Side-chain swaps in a minibinder against a BsuPI domain protein

The target is an intracellular proteinase inhibitor BsuPI domain-containing protein from Bacillaceae.

Target sequence: MNKLKRIPWLFLLAVTLFTLASCGTSDVDSSTGSQEYKISTQLNVLADGEASFIIINGAEKEAVLTMSSGQQIEFQLLNEAKEVIYTYSANKMFVQEIQEKKLQPGEKLAIPLNLQEELAGVPAGSYKLIVWSTADGLENLKVETNYEWAGESISGATGKLVVESQEVTYVGQIDLHSIEVKNLDGATEAMRLSEVAIPFFEGLEEGKQILVEYVVENEQKVIQFTRLVE

Starting minibinder: SLRMYDQFIRIMDELIRRLGPEERRYIRRLKGTLEDIYDLWREKARSRRELRRFERKMRKVIRLFIKALEEYLRSQGLNITIEVED

Computed backbone of the complex, before any changes:
Amino acid sequence: MNKLKRIPWLFLLAVTLFTLASCGTSDVDSSTGSQEYKISTQLNVLADGEASFIIINGAEKEAVLTMSSGQQIEFQLLNEAKEVIYTYSANKMFVQEIQEKKLQPGEKLAIPLNLQEELAGVPAGSYKLIVWSTADGLENLKVETNYEWAGESISGATGKLVVESQEVTYVGQIDLHSIEVKNLDGATEAMRLSEVAIPFFEGLEEGKQILVEYVVENEQKVIQFTRLVE
Amino acid sequence: SLRMYDQFIRIMDELIRRLGPEERRYIRRLKGTLEDIYDLWREKARSRRELRRFERKMRKVIRLFIKALEEYLRSQGLNITIEVED
């Protein structure tokens, strides 16, 4: 690589800039064509249902995004009949304070969206996913994509209910929320009843064999589920 | 059998088919407890008056179980509303 190649490139760049400046071919529309805000949006969806909605300031000036609440994004799913079957905000609470986000020229605001979590309970199917920003004036910059939702498929739902089980003989009811049982060793103990367990014991014959499933709360067994043993 | 009961059983069966292992286990347990309550109480209702009392009480139990299931599902991040008719 010789000096001449670099010099022409730099010389060409400098000449271009210099001639533009010295031409005074005013962008005569500068007074009427003040810098346009060139906000663009896009949606990146990954294979695992993680998504990111991205707002890009393509203008040469700072952009101020104003939101009337803590809500930054909205999305909807449309079925094949074009009916809205899901709206992101419908079951959410947001701070009721005006929010501002400033984007310098070329800067991006990325808003994460976990579709796997958000679409829990939505039937599997083919949908249109439509996403937009709630920022003032950006409501018309919607991104639309086809989205195949496999349905909630959960290998490990958060919040596991851990119960212990015990086969016992029903001795009798102590009060509305407590029963006495006999374990396999012949010892008796009291257990409490969850609300859904209470009807099972109404009029239950003493001496019945039952399977109880319970949690321990405050050092007391609390029956969550129960079945007759046959 | 009581229409409301049959509808709720079908809904629980559908949820069992669609949900993950942890939710499936919970719903099977809840369903089994409800089925045993229904059978125990139904067996004791011999007269028309007793049958009407059974149906009235069972509707209350079914609503209790629906609320418990909705609350459980919400705790799992599932916002499902269960609708049944008398």

All structures and effects on binding described here are computed, and none is measured in an experiment.

1. Changing the binder's glycine 20 to methionine and phenylalanine 65 to isoleucine sends computed binding down. Position 20, in a loop, makes no lasting contact with the target either way. On helix 3, Ile65 still meets the target's Val196, but the binder shifts and its Leu64 loses that valine. The smaller, branched side chain may support this hydrophobic patch less well, though either swap could be responsible. The starting sequence remains the working design.

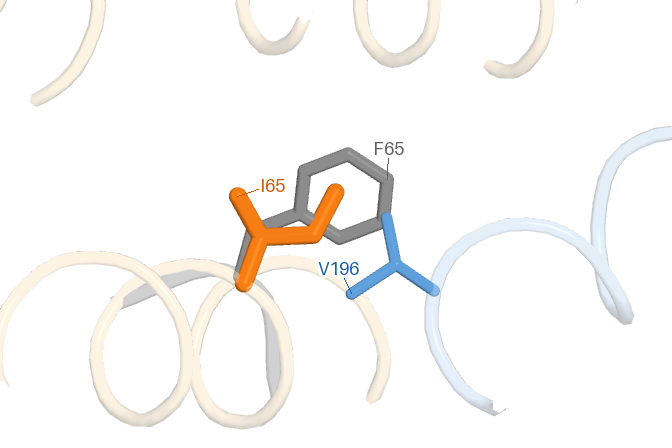
Phenylalanine 65 to isoleucine near target Val196, with the old binder overlaid on the new pose (old side chain gray, new one orange, target residues blue). Each close-up shows one of several predicted models, with close polar atoms joined by dashes; only those that persist from model to model count as bonds in the text.

2. With glycine 32 to glutamate on helix 2, computed binding goes down. Gly32 hydrogen-bonds through its backbone to the target's Arg227. Glu32 forms a salt bridge with that arginine instead, but the binder moves and its Asp36 stops resting against Arg227. The new charge pair apparently does not repay disturbing the existing arrangement, and Gly32 stays.

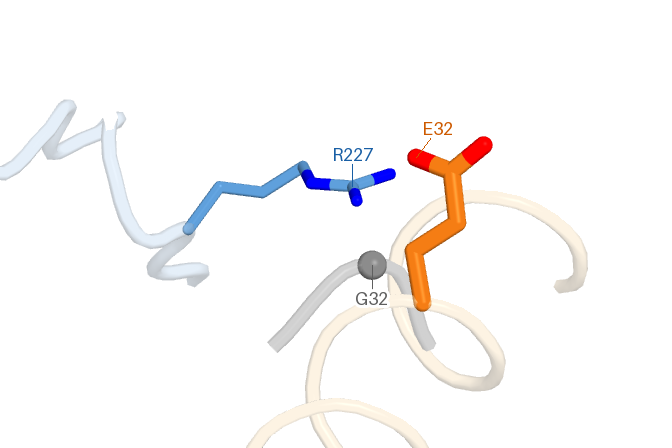
Glycine 32 to glutamate beside target Arg227.

3. Isoleucine 37 to tyrosine, also on helix 2, takes computed binding sharply down. Both side chains lie against the target's Pro199 and Phe200, but the neighbors rearrange around the ring. The binder's Asp36, Leu40 and Trp41 lose target Phe200, Leu228 and Pro199 respectively, while new contacts form elsewhere. Tyrosine is probably too bulky here, and it is dropped.

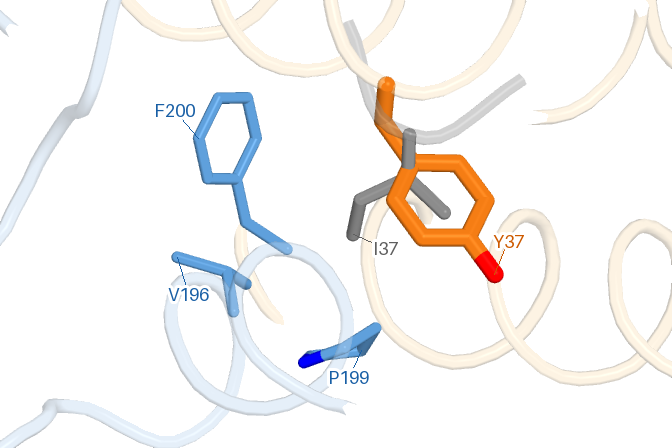
Isoleucine 37 to tyrosine among target Val196, Pro199 and Phe200.

4. Swapping alanine 68 to glutamate on helix 3 leaves computed binding about level. Alanine only grazes the target's Val196, whereas glutamate reaches far enough to lie against it. A charged group near a nonpolar side chain may offset the extra contact, and the working design keeps Ala68.

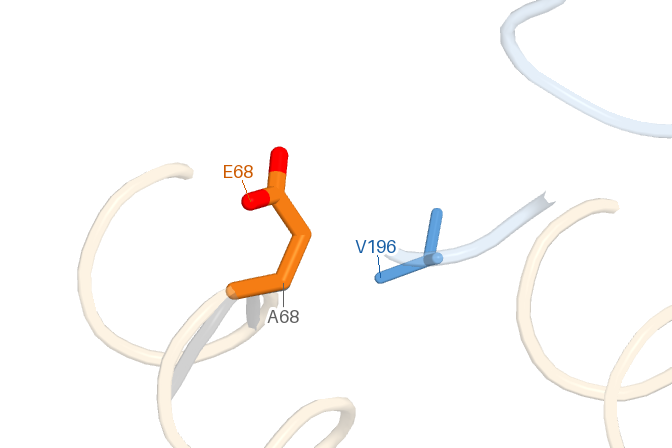
Alanine 68 to glutamate near target Val196, with the old binder overlaid on the new pose.

5. After phenylalanine 65 to tyrosine, computed binding is essentially unchanged. The ring still sits against the target's Val196, and tyrosine adds a hydrogen bond to that residue's backbone. However, the binder resettles and its Leu30 loses Val196. Gain and loss seem to cancel, so Phe65 stays.

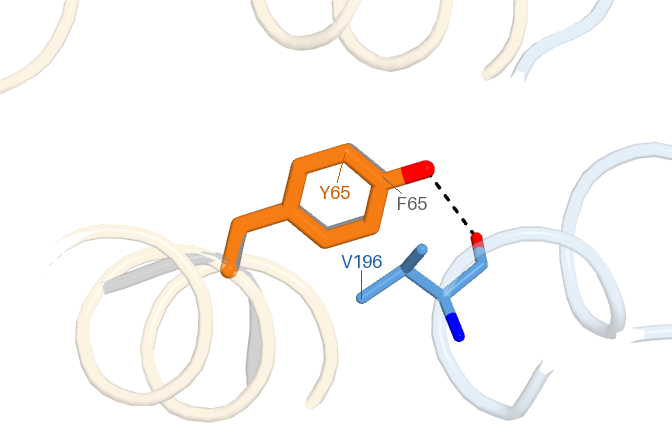
Phenylalanine 65 to tyrosine at target Val196, with the old binder overlaid on the new pose.

6. When helix 2 takes the swap arginine 29 to valine, computed binding goes down steeply. Arg29 lies along the target's Glu213 and Phe225 and forms a salt bridge with the glutamate. The variant cannot be placed reliably on the target, so its contacts are unknown. One plausible cause is that valine offers Glu213 no polar partner. The swap is discarded.

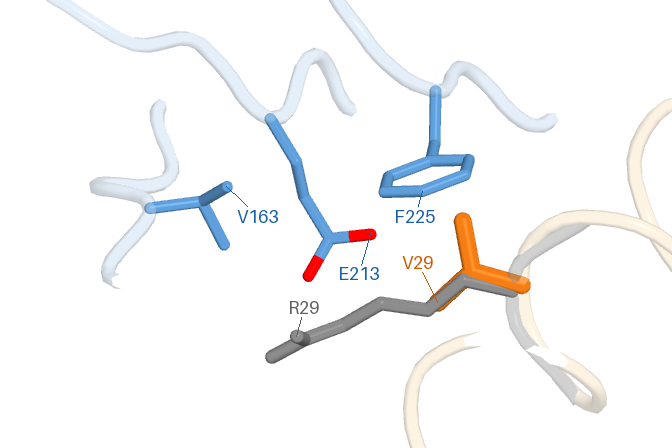
Arginine 29 to valine near target Glu213 and Phe225, with the variant overlaid on the earlier design's pose.

7. This step pairs leucine 19 to alanine with aspartate 36 to asparagine, and computed binding goes down. Loop position 19 has no persistent target contact in either form. On helix 2, Asp36 touches the target's Phe200 and Arg227, salt-bridges to Arg227 and hydrogen-bonds to the Leu228 backbone. Neutral Asn36 keeps the packing, loses the salt bridge and bonds to the target's Thr226 backbone instead. The binder shifts, and Gly32 loses its bond to Arg227. The missing charge is the likelier cause, though the loop swap may contribute. Neither is kept.

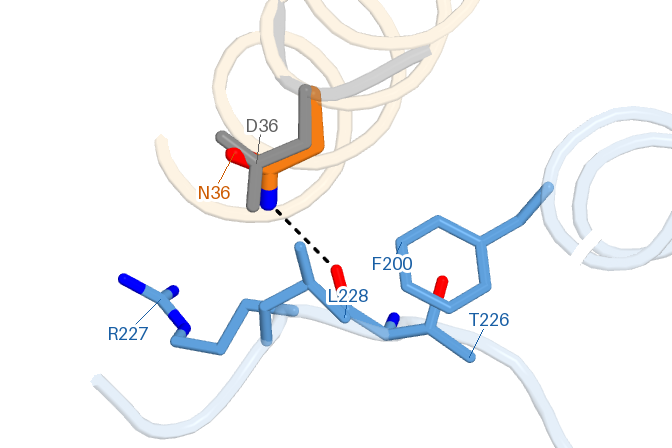
Aspartate 36 to asparagine among target Phe200, Thr226, Arg227 and Leu228, with the old binder overlaid on the new pose.

8. Combining tyrosine 26 to phenylalanine with aspartate 36 to asparagine drives computed binding far down. Phe26, on helix 2, touches the target's Leu161 and Phe225 just as tyrosine does. Asn36 again gives up the salt bridge, this time with no replacement for the backbone hydrogen bond, and Gly32 again lets go of target Arg227. The repeat casts suspicion on Asn36 without isolating it. Both swaps are dropped.

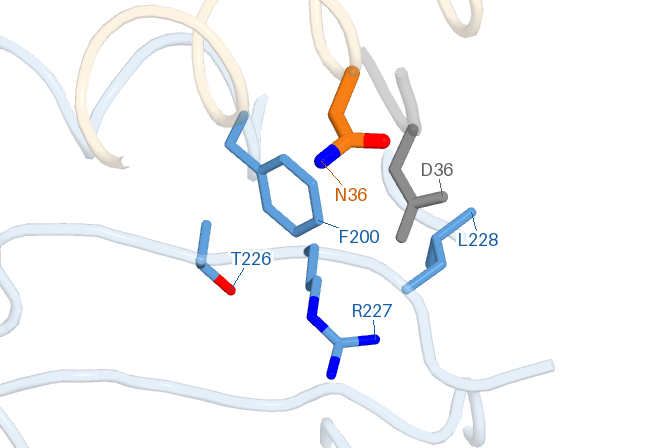
Aspartate 36 to asparagine beside target Phe200, Thr226, Arg227 and Leu228.

9. Leucine 64 to tryptophan on helix 3 brings computed binding down. Leucine fits against the target's Glu195 and Val196, while tryptophan only brushes them in a displaced pose. The large, rigid ring seems unable to follow this surface, so Leu64 stays.

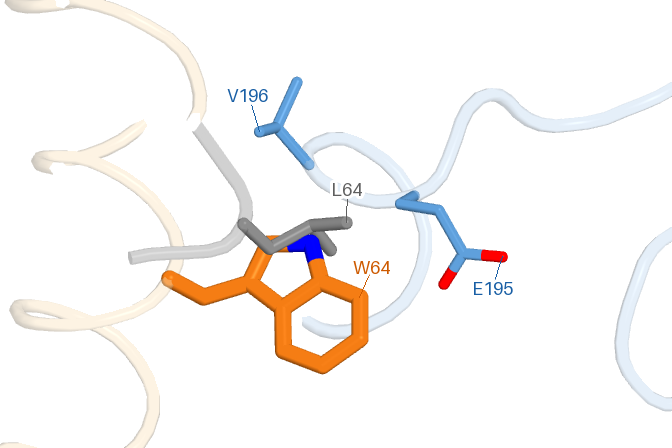
Leucine 64 to tryptophan near target Glu195 and Val196.

10. With threonine 33 to glutamate on helix 2, computed binding goes down heavily. Thr33 hydrogen-bonds to the backbone of Thr226, in a target strand. The variant yields no trustworthy model of the complex. A long, charged side chain presumably fits badly where a short polar one approaches the strand so closely. Thr33 is retained.

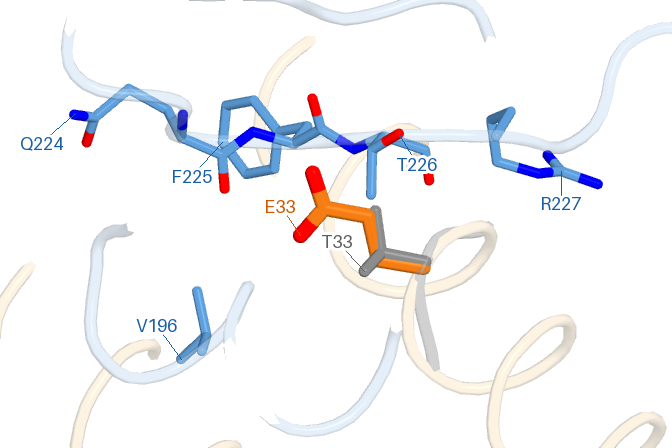
Threonine 33 to glutamate near target Phe225, Thr226 and Arg227, with the variant overlaid on the earlier design's pose.

11. Changing arginine 29 to serine sends computed binding up. The salt bridge to the target's Glu213 gives way to a hydrogen bond, and contact with target Phe225 survives as the binder adjusts. Valine is also small yet fares badly, so the benefit probably comes from being compact while still able to donate a hydrogen bond. Ser29 enters the working design.

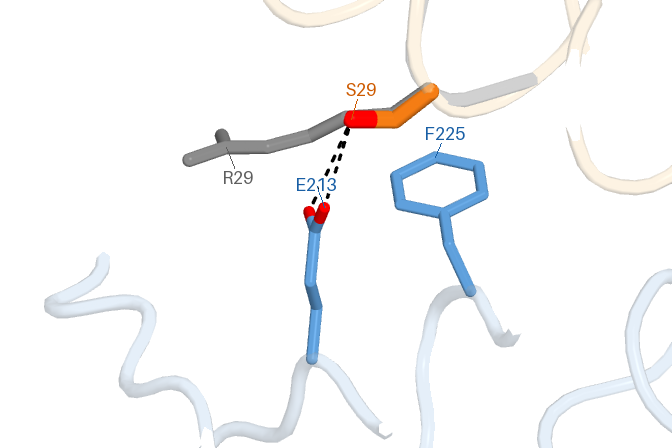
Arginine 29 to serine at target Glu213 and Phe225, with the old binder overlaid on the new pose.

12. Serine 29 to aspartate pulls computed binding a long way down. Asp29 still touches the target's Phe225, but the hydrogen bond is replaced by a negative charge close to target Glu213. Repulsion is the natural reading: arginine and serine can donate to that carboxylate, whereas valine and charged aspartate cannot. Ser29 stays.

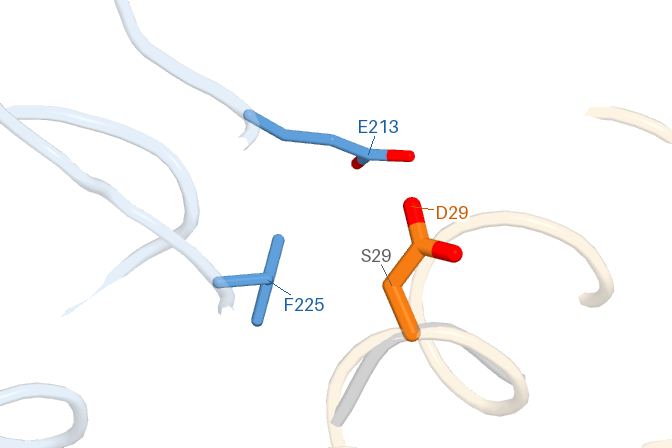
Serine 29 to aspartate at target Glu213 and Phe225, with the old binder overlaid on the new pose.

13. Arginine 56 to glutamine on helix 3 leaves computed binding roughly where it is. Neither side chain engages the target consistently, which probably explains why removing the charge matters so little. The working design keeps Arg56.

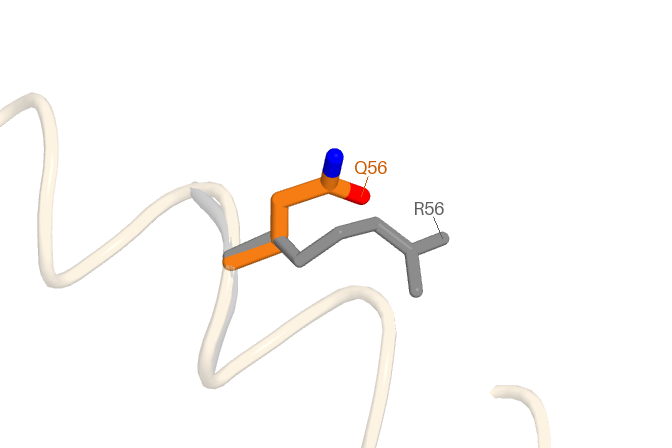
Arginine 56 to glutamine, with the old binder overlaid on the new pose and no target residue close enough to draw.

14. Under phenylalanine 65 to isoleucine plus alanine 68 to methionine, computed binding goes down sharply. Met68 reaches the target's Glu195 and Val196, but the binder's Ile65 and Leu64 both lose hold of Val196. Leu64 also loses it in step 1, which shares Ile65, although the two swaps here cannot be separated. Neither is carried forward.

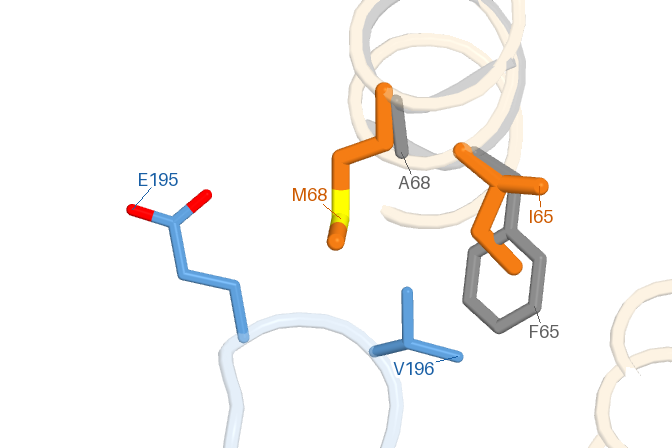
Phenylalanine 65 to isoleucine and alanine 68 to methionine near target Glu195 and Val196, with the old binder overlaid on the new pose.

15. Glutamate 22 to arginine on helix 2 moves computed binding up. In the working design, Glu22 touches and salt-bridges to the target's Lys160, whereas Arg22 merely skims target Thr158. The binder shifts, and its Trp41 also loses a hydrogen bond to the target's Pro199 backbone. These contacts do not explain the gain. Arg22 joins the working design.

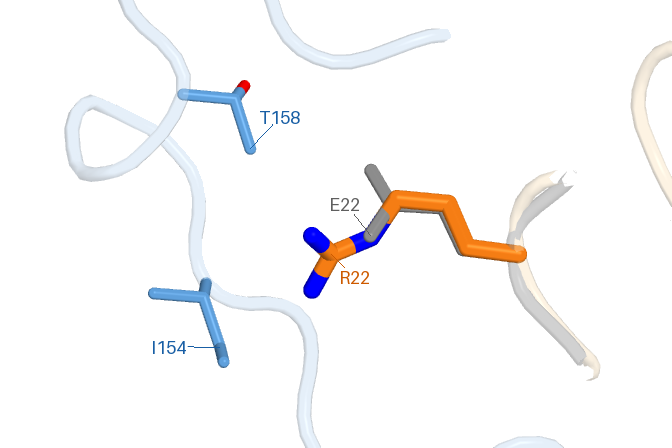
Glutamate 22 to arginine near target Ile154 and Thr158, with the old binder overlaid on the new pose.

16. With arginine 10 to glutamate and isoleucine 37 to threonine together, computed binding goes up. Position 10, on helix 1, has no regular target contact before or after. Thr37 keeps the contacts with target Pro199 and Phe200. As the binder settles, its Leu40 gains target Leu204 and its Trp41 recovers the hydrogen bond to Pro199. A smaller residue at 37 may let the helix seat better, consistent with tyrosine's poor showing, but Glu10 could contribute too. Both are kept.

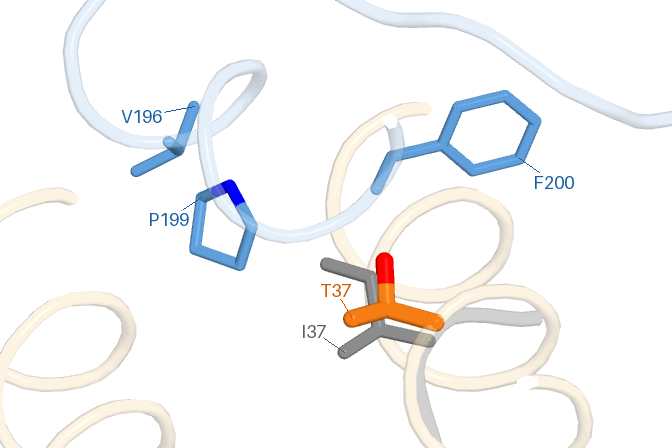
Isoleucine 37 to threonine among target Val196, Pro199 and Phe200.

17. Swapping alanine 68 to leucine takes computed binding down. Leu68 presses against the target's Val196, and the binder's Thr33 now touches it too, but Leu64 loses it as the binder moves. As with methionine, a larger hydrophobic residue here seems to compete with Leu64. Glutamate is tolerated without that loss, so size alone is unlikely to be the problem. Ala68 stays.

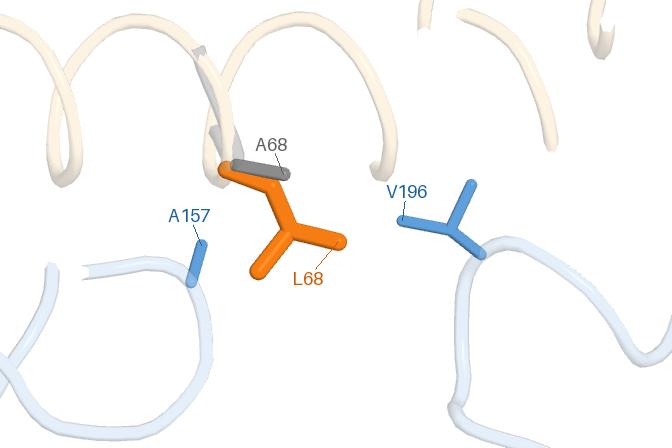
Alanine 68 to leucine near target Ala157 and Val196, with the old binder overlaid on the new pose.

The best design overall is the one from step 16, carrying arginine 10 to glutamate, glutamate 22 to arginine, arginine 29 to serine and isoleucine 37 to threonine. Its computed binding is far above the starting design's, and its interface is predicted with confidence.

Final minibinder: SLRMYDQFIEIMDELIRRLGPRERRYIRSLKGTLEDTYDLWREKARSRRELRRFERKMRKVIRLFIKALEEYLRSQGLNITIEVED

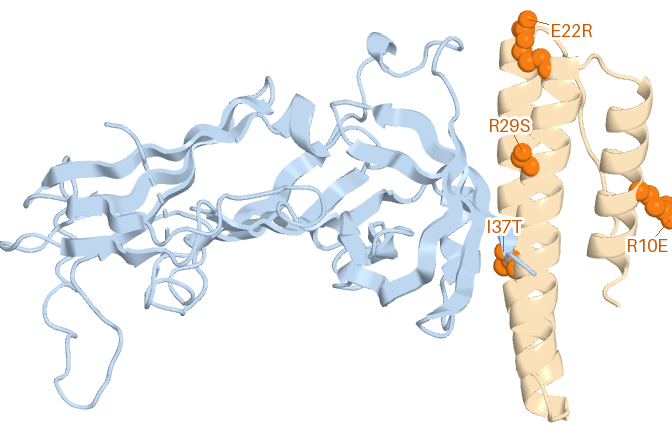
The whole final complex, with the target pale blue, the binder pale orange and side chains that differ from the start as orange spheres.

Along the target's strands, the predictions favor compact residues on binder helix 2. Position 29 does best with serine donating a hydrogen bond to target Glu213, and poorly with valine or aspartate. Gly32 and Thr33 bond to target Arg227 and Thr226, and glutamate is disfavored at both. Position 36 appears to need its negative charge for Arg227, although asparagine is only tested alongside other swaps. The binder's Tyr26 and Leu30 cover target Phe225.

Around target Pro199 and Phe200, the predictions favor a modest side chain such as threonine at 37 over a bulky ring. The binder's Leu40, Trp41 and Val61 supply hydrophobic contact there, while its Lys44 and Lys57 reach target Gly203 and Glu202, though none of these is varied. At target Val196, the favored arrangement is leucine at 64, an aromatic ring at 65 and no large hydrophobic residue at 68. Arg22 is also favored, for reasons the contacts leave open. Avoid adding bulk or a new salt bridge at the expense of neighboring contacts, since such trades bring no predicted gain here.